Designing a minibinder against a LysR family regulator

A tryptophan on a beta strand marked the site studied here, on a LysR family transcriptional regulator from Desulfonatronum. Around it lay histidines, methionines and several charged side chains. Every structure and outcome below was predicted by computation, and none was measured.

Target sequence: MEHHPCQDAKQTPILRLHVWFEVDTGHFFGLGRAQLLERIQQHGSLRKAAEEMHMSYRAAWGKIKNSEEVMGIKLVEKVGGNKSGYRLTNEGRRIMEQFFAWYKQLEKTALQSGGEMLPWEARRFRADD

Starting binder, 94 residues: MSFFERAARELDGEGDDNEKVRKLLRALRKVLAERGLVIADYDIFREGREVFVSIFVIDREGRRARSDDFGPIVLREEYTEEEVRRVASRFRAP

Predicted starting complex, target first:
């Protein structure tokens, strides 16, 4: 049974949780890649997705192709004849959705175990924070 | 030349990332190079209004740098030299 010395004042701790996976040569997949795929799905455009992620079209393309090469799976496919039109493949959508579901579960587990093991109780980060 | 080496060279020479990301990476590369270290890759992610950069650091032989803190760097408009050196000091030769 816990008391929360951190109340609703301006001092309630917020959990920040940043995760990614690596291989021997660099980043493989993580929160950033998942967010990039999400924005591709939302916009149908790799260029718009890249802009929202603070990267160039070429950089975003390279990061996705790197993940695809390591996985042996296509995550995106071109739509139309221009270089910026993209959509997720079925596999890309599934992997993105699985990653975000796993990330939500990870947050939930971290908050619960943190409350049990640490002398404070935190809340999850929310977009309006 | 491997895909990763080509991609890293393109990022370095043809910089089409956000200008703030480019400035941070350039400053870090300079300080890390003094210690024989190279940024082989990086990734960017968002949380709320914040943007974060994580870096993958190796030595000149391709071996992973040692570190007590691999956490990401919050993206800001400017960094002092002291701030850049503090981040760089997290990494050491293997």
């Amino acid at each position: 049974m816990e008391h929360h010395p951190c109340q609703d004042a301006k001092q309630t701790p917020i959990l920040r949780l940043h995760v990614w996976f690596e291989v021997d040569t660099g980043h493989f997949f993580g929160l950033g890649r998942a967010q990039l795929l999400e924005r591709i799905q939302q916009h149908g455009s790799l260029r718009k997705a890249a802009e929202e992620m603070h990267m160039s079209y070429r950089a975003a393309w390279g990061k996705i192709k790197n993940s695809e090469e390591v996985m042996g799976i296509k995550l995106v496919e071109k739509v139309g004849g221009n270089k910026s039109g993209y959509r997720l493949t079925n596999e890309g959508r599934r992997i993105m959705e699985q990653f975000f579901a796993w990330y939500k579960q990870l947050e939930k587990t971290a908050l619960q175990s943190g409350g049990e093991m640490l002398p404070w109780e935190a809340r999850r980060f929310r977009a309006d924070d | 030349m491997s895909f990763f080496e080509r991609a890293a060279r393109e990022l370095d020479g043809e910089g089409d990332d956000n200008e703030k990301v480019r400035k941070l990476l350039r400053a870090l590369r300079k300080v890390l190079a003094e210690r024989g270290l190279v940024i082989a890759d990086y990734d960017i992610f968002r949380e709320g209004r914040e943007v974060f950069v994580s870096i993958f650091v190796i030595d000149r032989e391709g071996r992973r740098a040692r570190s007590d803190d691999f956490g990401p760097i919050v993206l800001r408009e400017e960094y002092t030299e002291e701030e850049v050196r503090r981040v760089a000091s997290r990494f050491r030769a293997p």

The binder met the target with two strands and several loops. Each variant was made from the best design so far, the incumbent, and compared with it.

The first variant combined R6K and R46K. Binder R6, in the first helix, had no lasting target contact. R46, in the first strand, lay against target M53 and hydrogen-bonded to Q35, E52 and H54, close to the like-charged R39. Introducing both changes increased the predicted affinity, and the variant became the incumbent. K46 kept all but the H54 bond, while binder D41 and D43 gained contacts with target R33. Lysine may fit more easily beside R39, though neither change was tested alone.

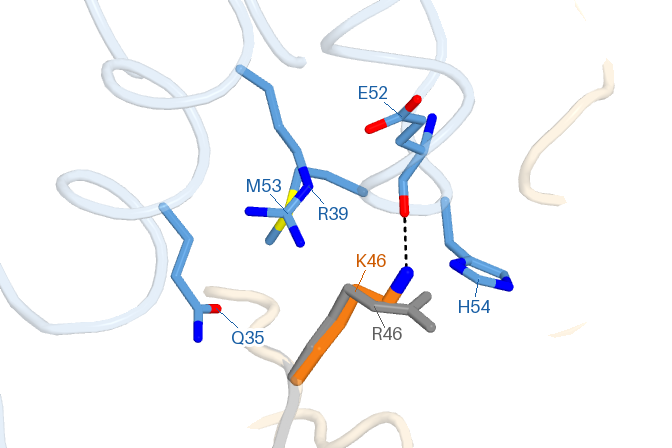
R46K beside target Q35, R39, E52, M53 and H54, with the old side chain gray, the new one orange and target residues blue. Here and below, any dashes link polar atoms that lie close in one sampled model; the discussion ignores those that don't recur across predictions.

Next came F3L, A33L and D41S. The helical F3 and A33 made no steady contact, whereas first-strand D41 touched target G26, bonded to the H27 backbone and paired with R33. Our calculations indicated that the changes favored complex formation, and all three were kept. S41 hydrogen-bonded to both backbone and side chain of target H27, L3 reached target T25, and L33 remained unengaged. A small hydroxyl may suit H27, but the leucines could have contributed.

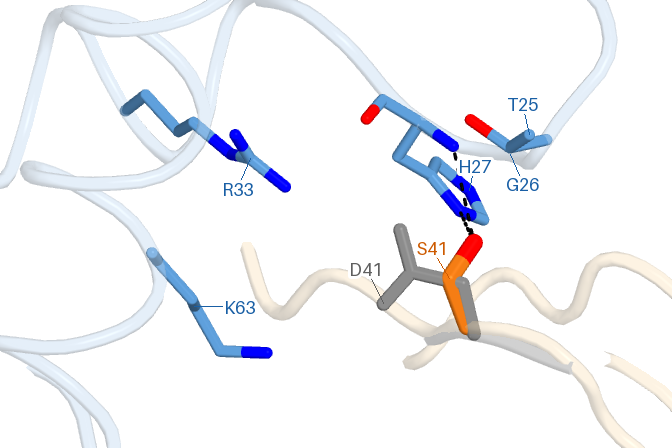
D41S with target T25, G26, H27, R33 and K63.

F70H replaced a binder loop residue that only grazed target W20. Set against the incumbent, this variant was predicted to be a far weaker binder. It could not be placed reliably on the target. So slight a contact does not explain the loss; the phenylalanine may instead support the binder's own fold.

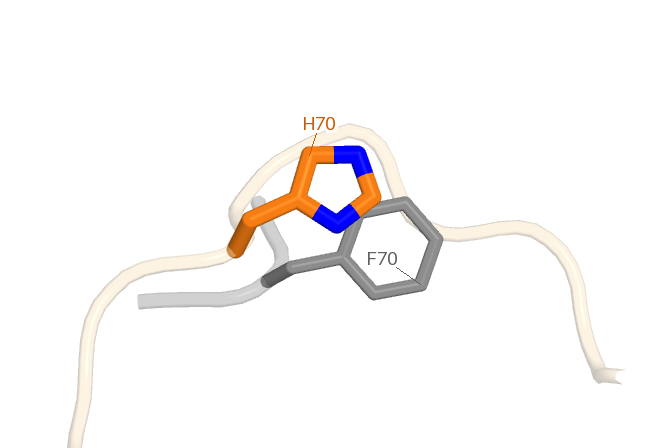
F70H laid onto the incumbent's pose, with no target residue near enough to draw.

S41D, K46F and S54T spanned both strands. Binder S41 bonded to target H27, K46 engaged Q35, E52 and M53, and S54 contacted W20 and H27. Swapped into the incumbent, the changes impaired modelled binding. D41 paired with target K63 but lost the H27 side-chain bond. F46 lay across target E52, M53 and H54 without the E52 backbone bond, and T54 kept serine's contacts. Binder D43 also lost its K63 salt bridge, so the new packing may not have repaid the polar losses.

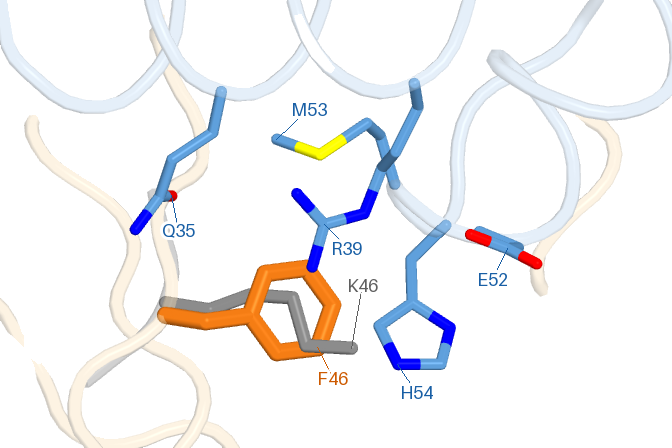
K46F among target Q35, R39, E52, M53 and H54.

I44A and F45E altered the middle of the first strand, where I44 rested on target M55 and F45 on H18, W20 and L31. With both made, binding was expected to be far poorer, and no dependable model of the complex emerged. Trimming one hydrophobic side chain and charging its neighbor probably removed central packing, since a carboxylate is costly to bury.

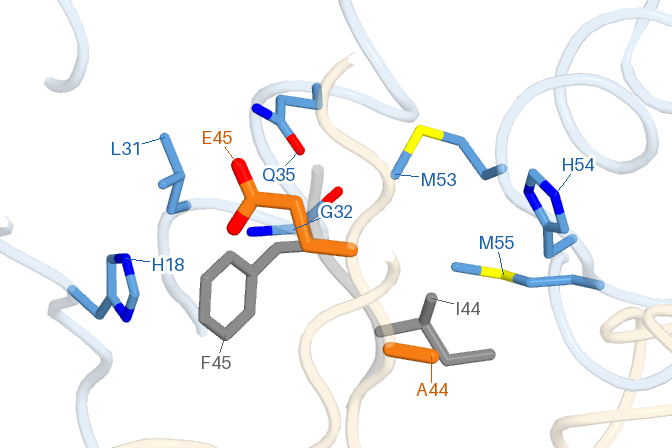
I44A and F45E laid onto the incumbent's pose, near target H18, L31, Q35, M53 and M55.

N18P changed a binder loop residue that leaned on target H54. In the computed comparison its binding was judged better, and it became the incumbent. P18 contacted both H54 and M55. Nearby, binder D12 gained a salt bridge to target R58, and the G13 backbone bonded to target S56. Proline restricts backbone motion, so it plausibly steadied the loop while offering M55 a nonpolar surface.

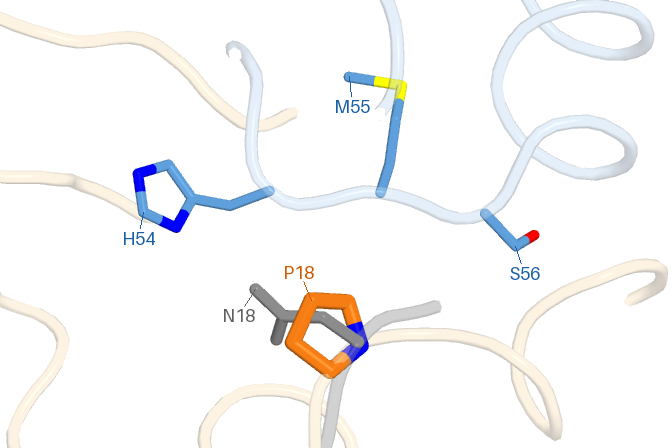
N18P beside target H54, M55 and S56.

P18L replaced that proline and came with E47Q, at a first-strand glutamate that paired with target R16, bonded to H18 and touched F125. Introducing them sharply decreased the predicted affinity. The binder shifted, neither new residue held a steady contact, and loop bonds to target S56 and R58 disappeared. Loosening the loop and removing a charge pair may have released two anchors at once.

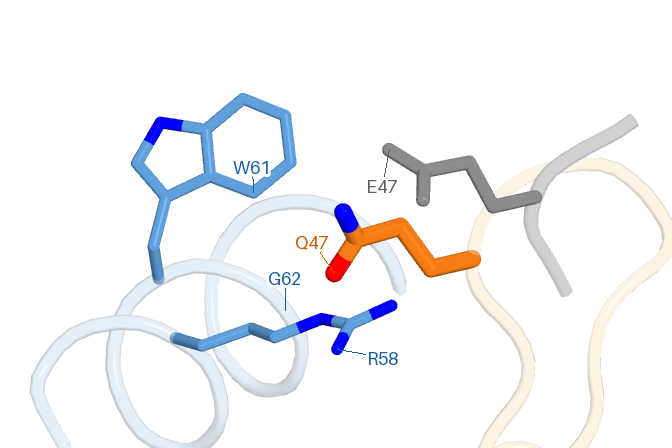
E47Q with the earlier binder laid onto the variant's pose, near target R58, W61 and G62.

Another variant carried A40S, I55V and R64L. The strand residues A40 and I55 only brushed target T25 and H27, respectively, while loop residue R64 formed a salt bridge with target E22. Calculations indicated that the set strongly disfavored complex formation, leaving the binder's placement uncertain. Leucine cannot pair with E22, although the strand changes may also have disturbed the fold.

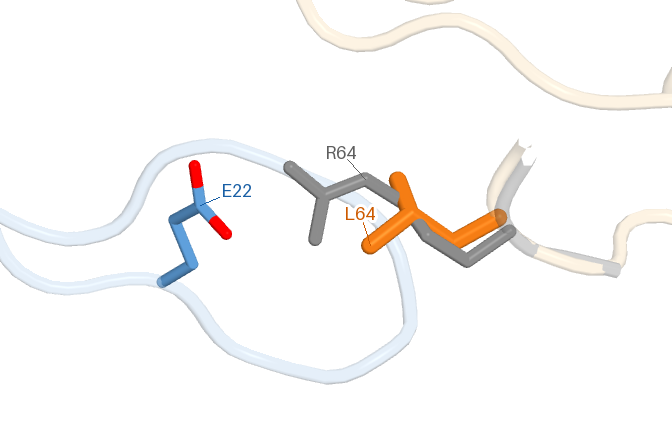
R64L laid onto the incumbent's pose, beside target E22.

F52S and F56Y changed two rings in the second strand: F52 lay on target H18, and F56 on E22, T25 and G26. Against the incumbent, the variant was modelled as a weaker binder. Y56 kept its packing and added bonds to the target backbone at V23 and D24. However, S52 made no lasting contact, and binder F45, S54 and P72 came away from target W20. Losing the ring at position 52 probably outweighed the new bonds.

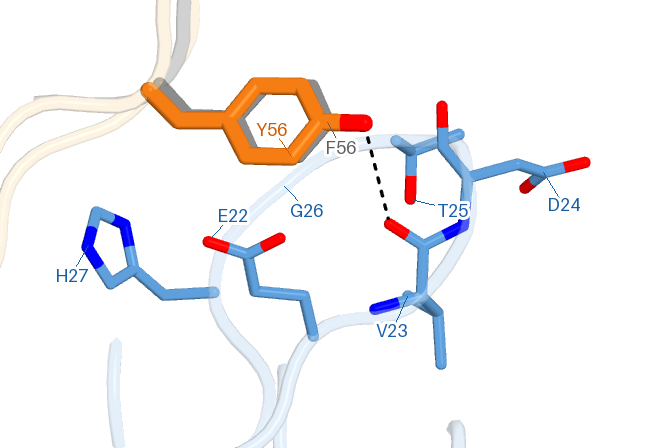
F56Y beside the target stretch from E22 to H27.

D16R reversed the charge of a binder loop residue that scarcely met target S56. Placed in the incumbent, it severely impaired predicted binding. The arginine was just as marginal a contact, but binder D12 and G13 lost their hold on target R58 and S56. A positive charge may have reshaped the loop or been repelled by R58.

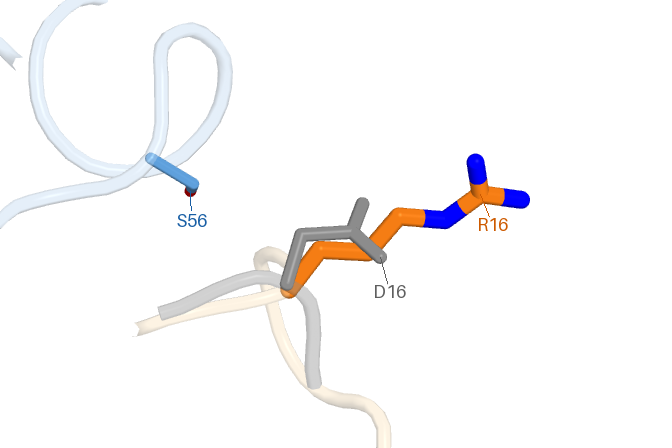
D16R beside target S56.

F56L put an aliphatic side chain where the binder's ring covered target E22, T25 and G26. With this change, binding was expected to be much poorer. L56 only skimmed G26, and binder F45 and P72 lost their packing against target W20. Leucine apparently lacked the reach and flat face to cover this turn of the target.

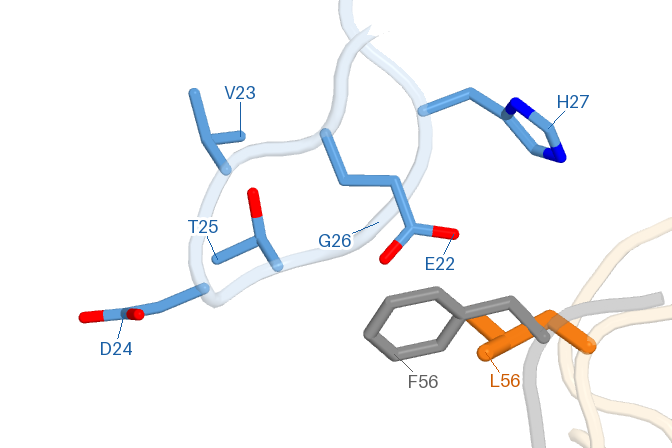
F56L with target residues E22 through H27.

F52E was combined with the loop changes F70V and G71F. Binder F52 rested on target H18, F70 grazed W20, and G71 had no regular partner. Assessed against the incumbent, predicted binding was judged far worse. E52 paired with target R16 and bonded to H18, but V70 and F71 added no contacts, and binder F45 left W20. Polar bonds may be a poor substitute for the ring, or the loop changes may have strained the fold.

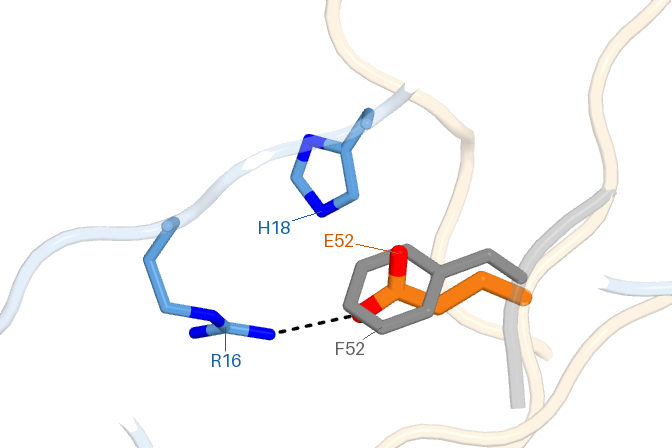
F52E with target R16 and H18.

F45Q and F56Y altered the binder ring lying on target H18, W20 and L31 and the one covering E22, T25 and G26. Introducing the pair greatly decreased the computed affinity, and no trustworthy bound arrangement was found. Because Y56 had kept its contacts in an earlier variant, the polar residue at position 45 is the likelier cause.

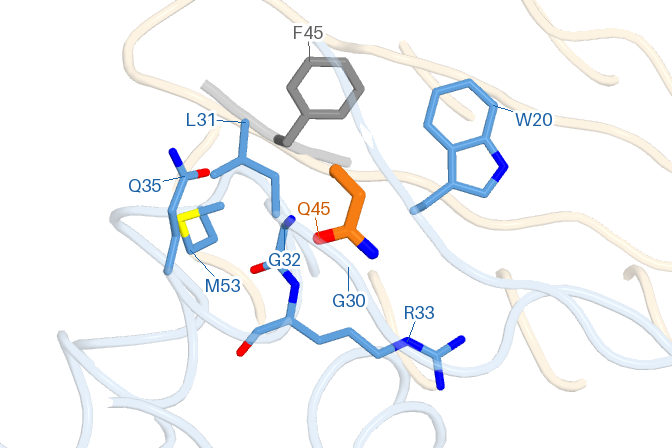
F45Q laid onto the incumbent's pose, near target W20, L31, R33, Q35 and M53.

S41N enlarged the first-strand serine that bonded to target H27. Our calculations indicated that this strongly disfavored complex formation. N41 kept the H27 bonds and added one to the target T25 backbone, yet binder D12 and G13 parted from target R58 and S56. The local contacts do not explain the result; the larger amide may have nudged the whole binder.

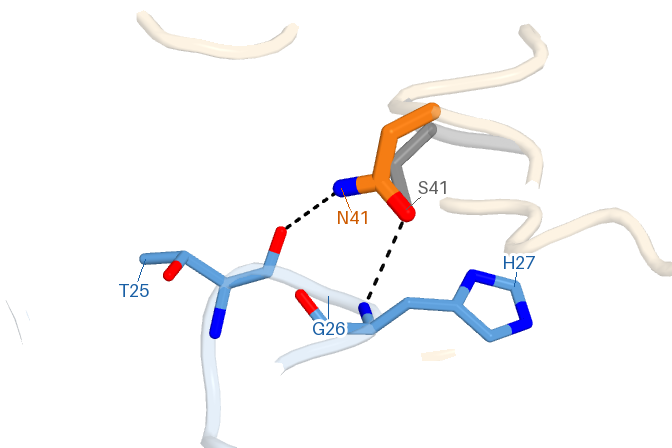
S41N beside target T25, G26 and H27.

E47Q was then paired with F70Y. Binder E47 engaged target R16, H18 and F125, while F70 lay at the edge of W20. Set against the incumbent, this was a weaker binder in the prediction. Q47 hydrogen-bonded to target R16, L17 and Y103, Y70 settled against W20, and binder R49 reached target A127 and D128. But both R16 salt bridges, from binder positions 47 and 50, were gone, as was the packing of F45 on W20 and F52 on H18. Those contacts seem to have been worth more than their replacements.

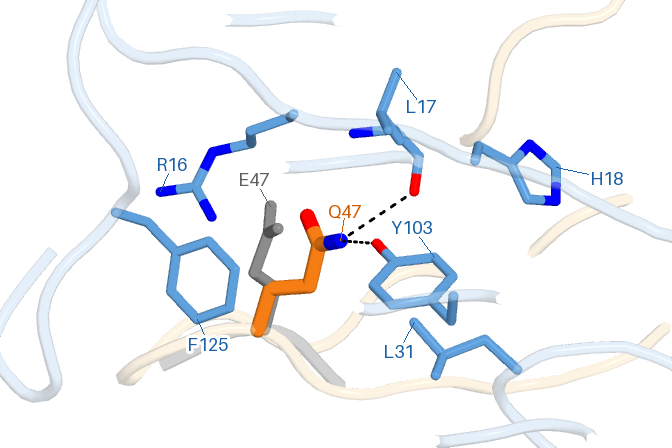
E47Q among target R16, L17, H18, L31, Y103 and F125.

F56P put proline into the second strand, in place of the ring over target E22, T25 and G26. Swapped into the incumbent, it greatly impaired modelled binding. P56 touched E22 and H27 but left T25 and G26, and binder F45 and D12 lost target W20 and R58, respectively. As with leucine, the missing ring is a likely cause, and proline may also have distorted the strand.

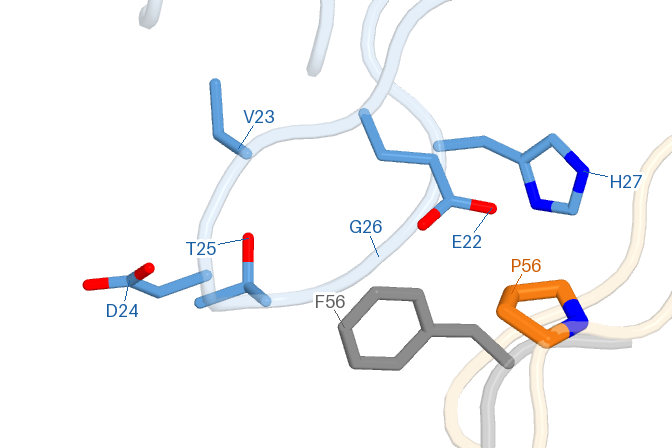
F56P alongside target residues E22 through H27.

E50Q and G71S changed a second-strand glutamate paired with target R16 and a loop glycine with no steady contact. With both made, binding was expected to be poorer. Q50 held R16 by a hydrogen bond only, S71 found no partner, and binder F45 lost its packing on target W20. Neutralizing the salt bridge is a plausible cause, though the loop may also need glycine's flexibility.

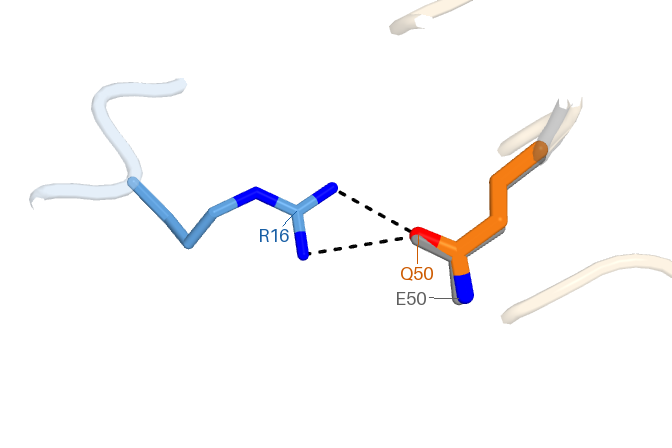
E50Q beside target R16.

The best design overall was the incumbent established by N18P, which also carried F3L, R6K, A33L, D41S and R46K. It was predicted to bind far better than the starting design, and its interface was modelled with confidence.

Final sequence: MSLFEKAARELDGEGDDPEKVRKLLRALRKVLLERGLVIASYDIFKEGREVFVSIFVIDREGRRARSDDFGPIVLREEYTEEEVRRVASRFRAP

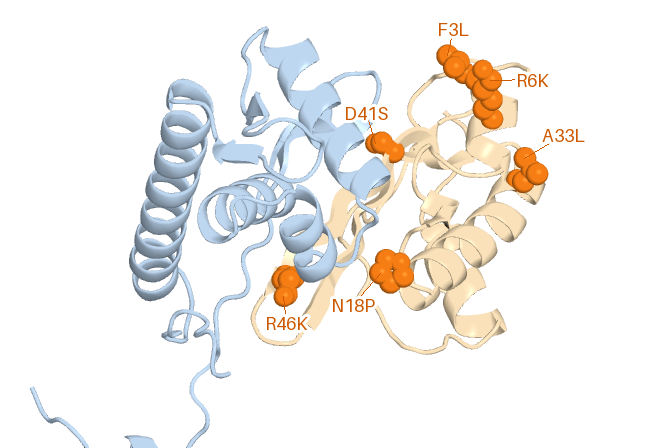
The final complex, with the target pale blue, the binder pale orange and side chains that differ from the start shown as orange spheres.

For this target, the predictions favored a hydrophobic center on the binder's two strands: I44 against target H54 and M55, F45 against H18, W20 and L31, F52 against H18, and an aromatic ring at 56 over E22, T25 and G26. Beside that center they favored a small serine at binder position 41 for target H27, lysine at 46 for the target E52 backbone, and proline at 18 against target H54 and M55. Complementary charges completed the interface, with binder D12 facing target R58, D43 facing R33 and K63, E47 and E50 facing R16, and R64 facing E22.

On the evidence of single changes, the predictions disfavored leucine or proline at binder position 56, asparagine at 41, arginine at 16 and histidine at 70, even though the last two positions hardly touched the target. Combined changes argued, less directly, against polar residues at 45 and 52 and against neutralizing the partners of target R16 and E22. Extra hydrogen bonds did not rescue predicted binding when central packing or the loop's hold on target S56 and R58 was lost.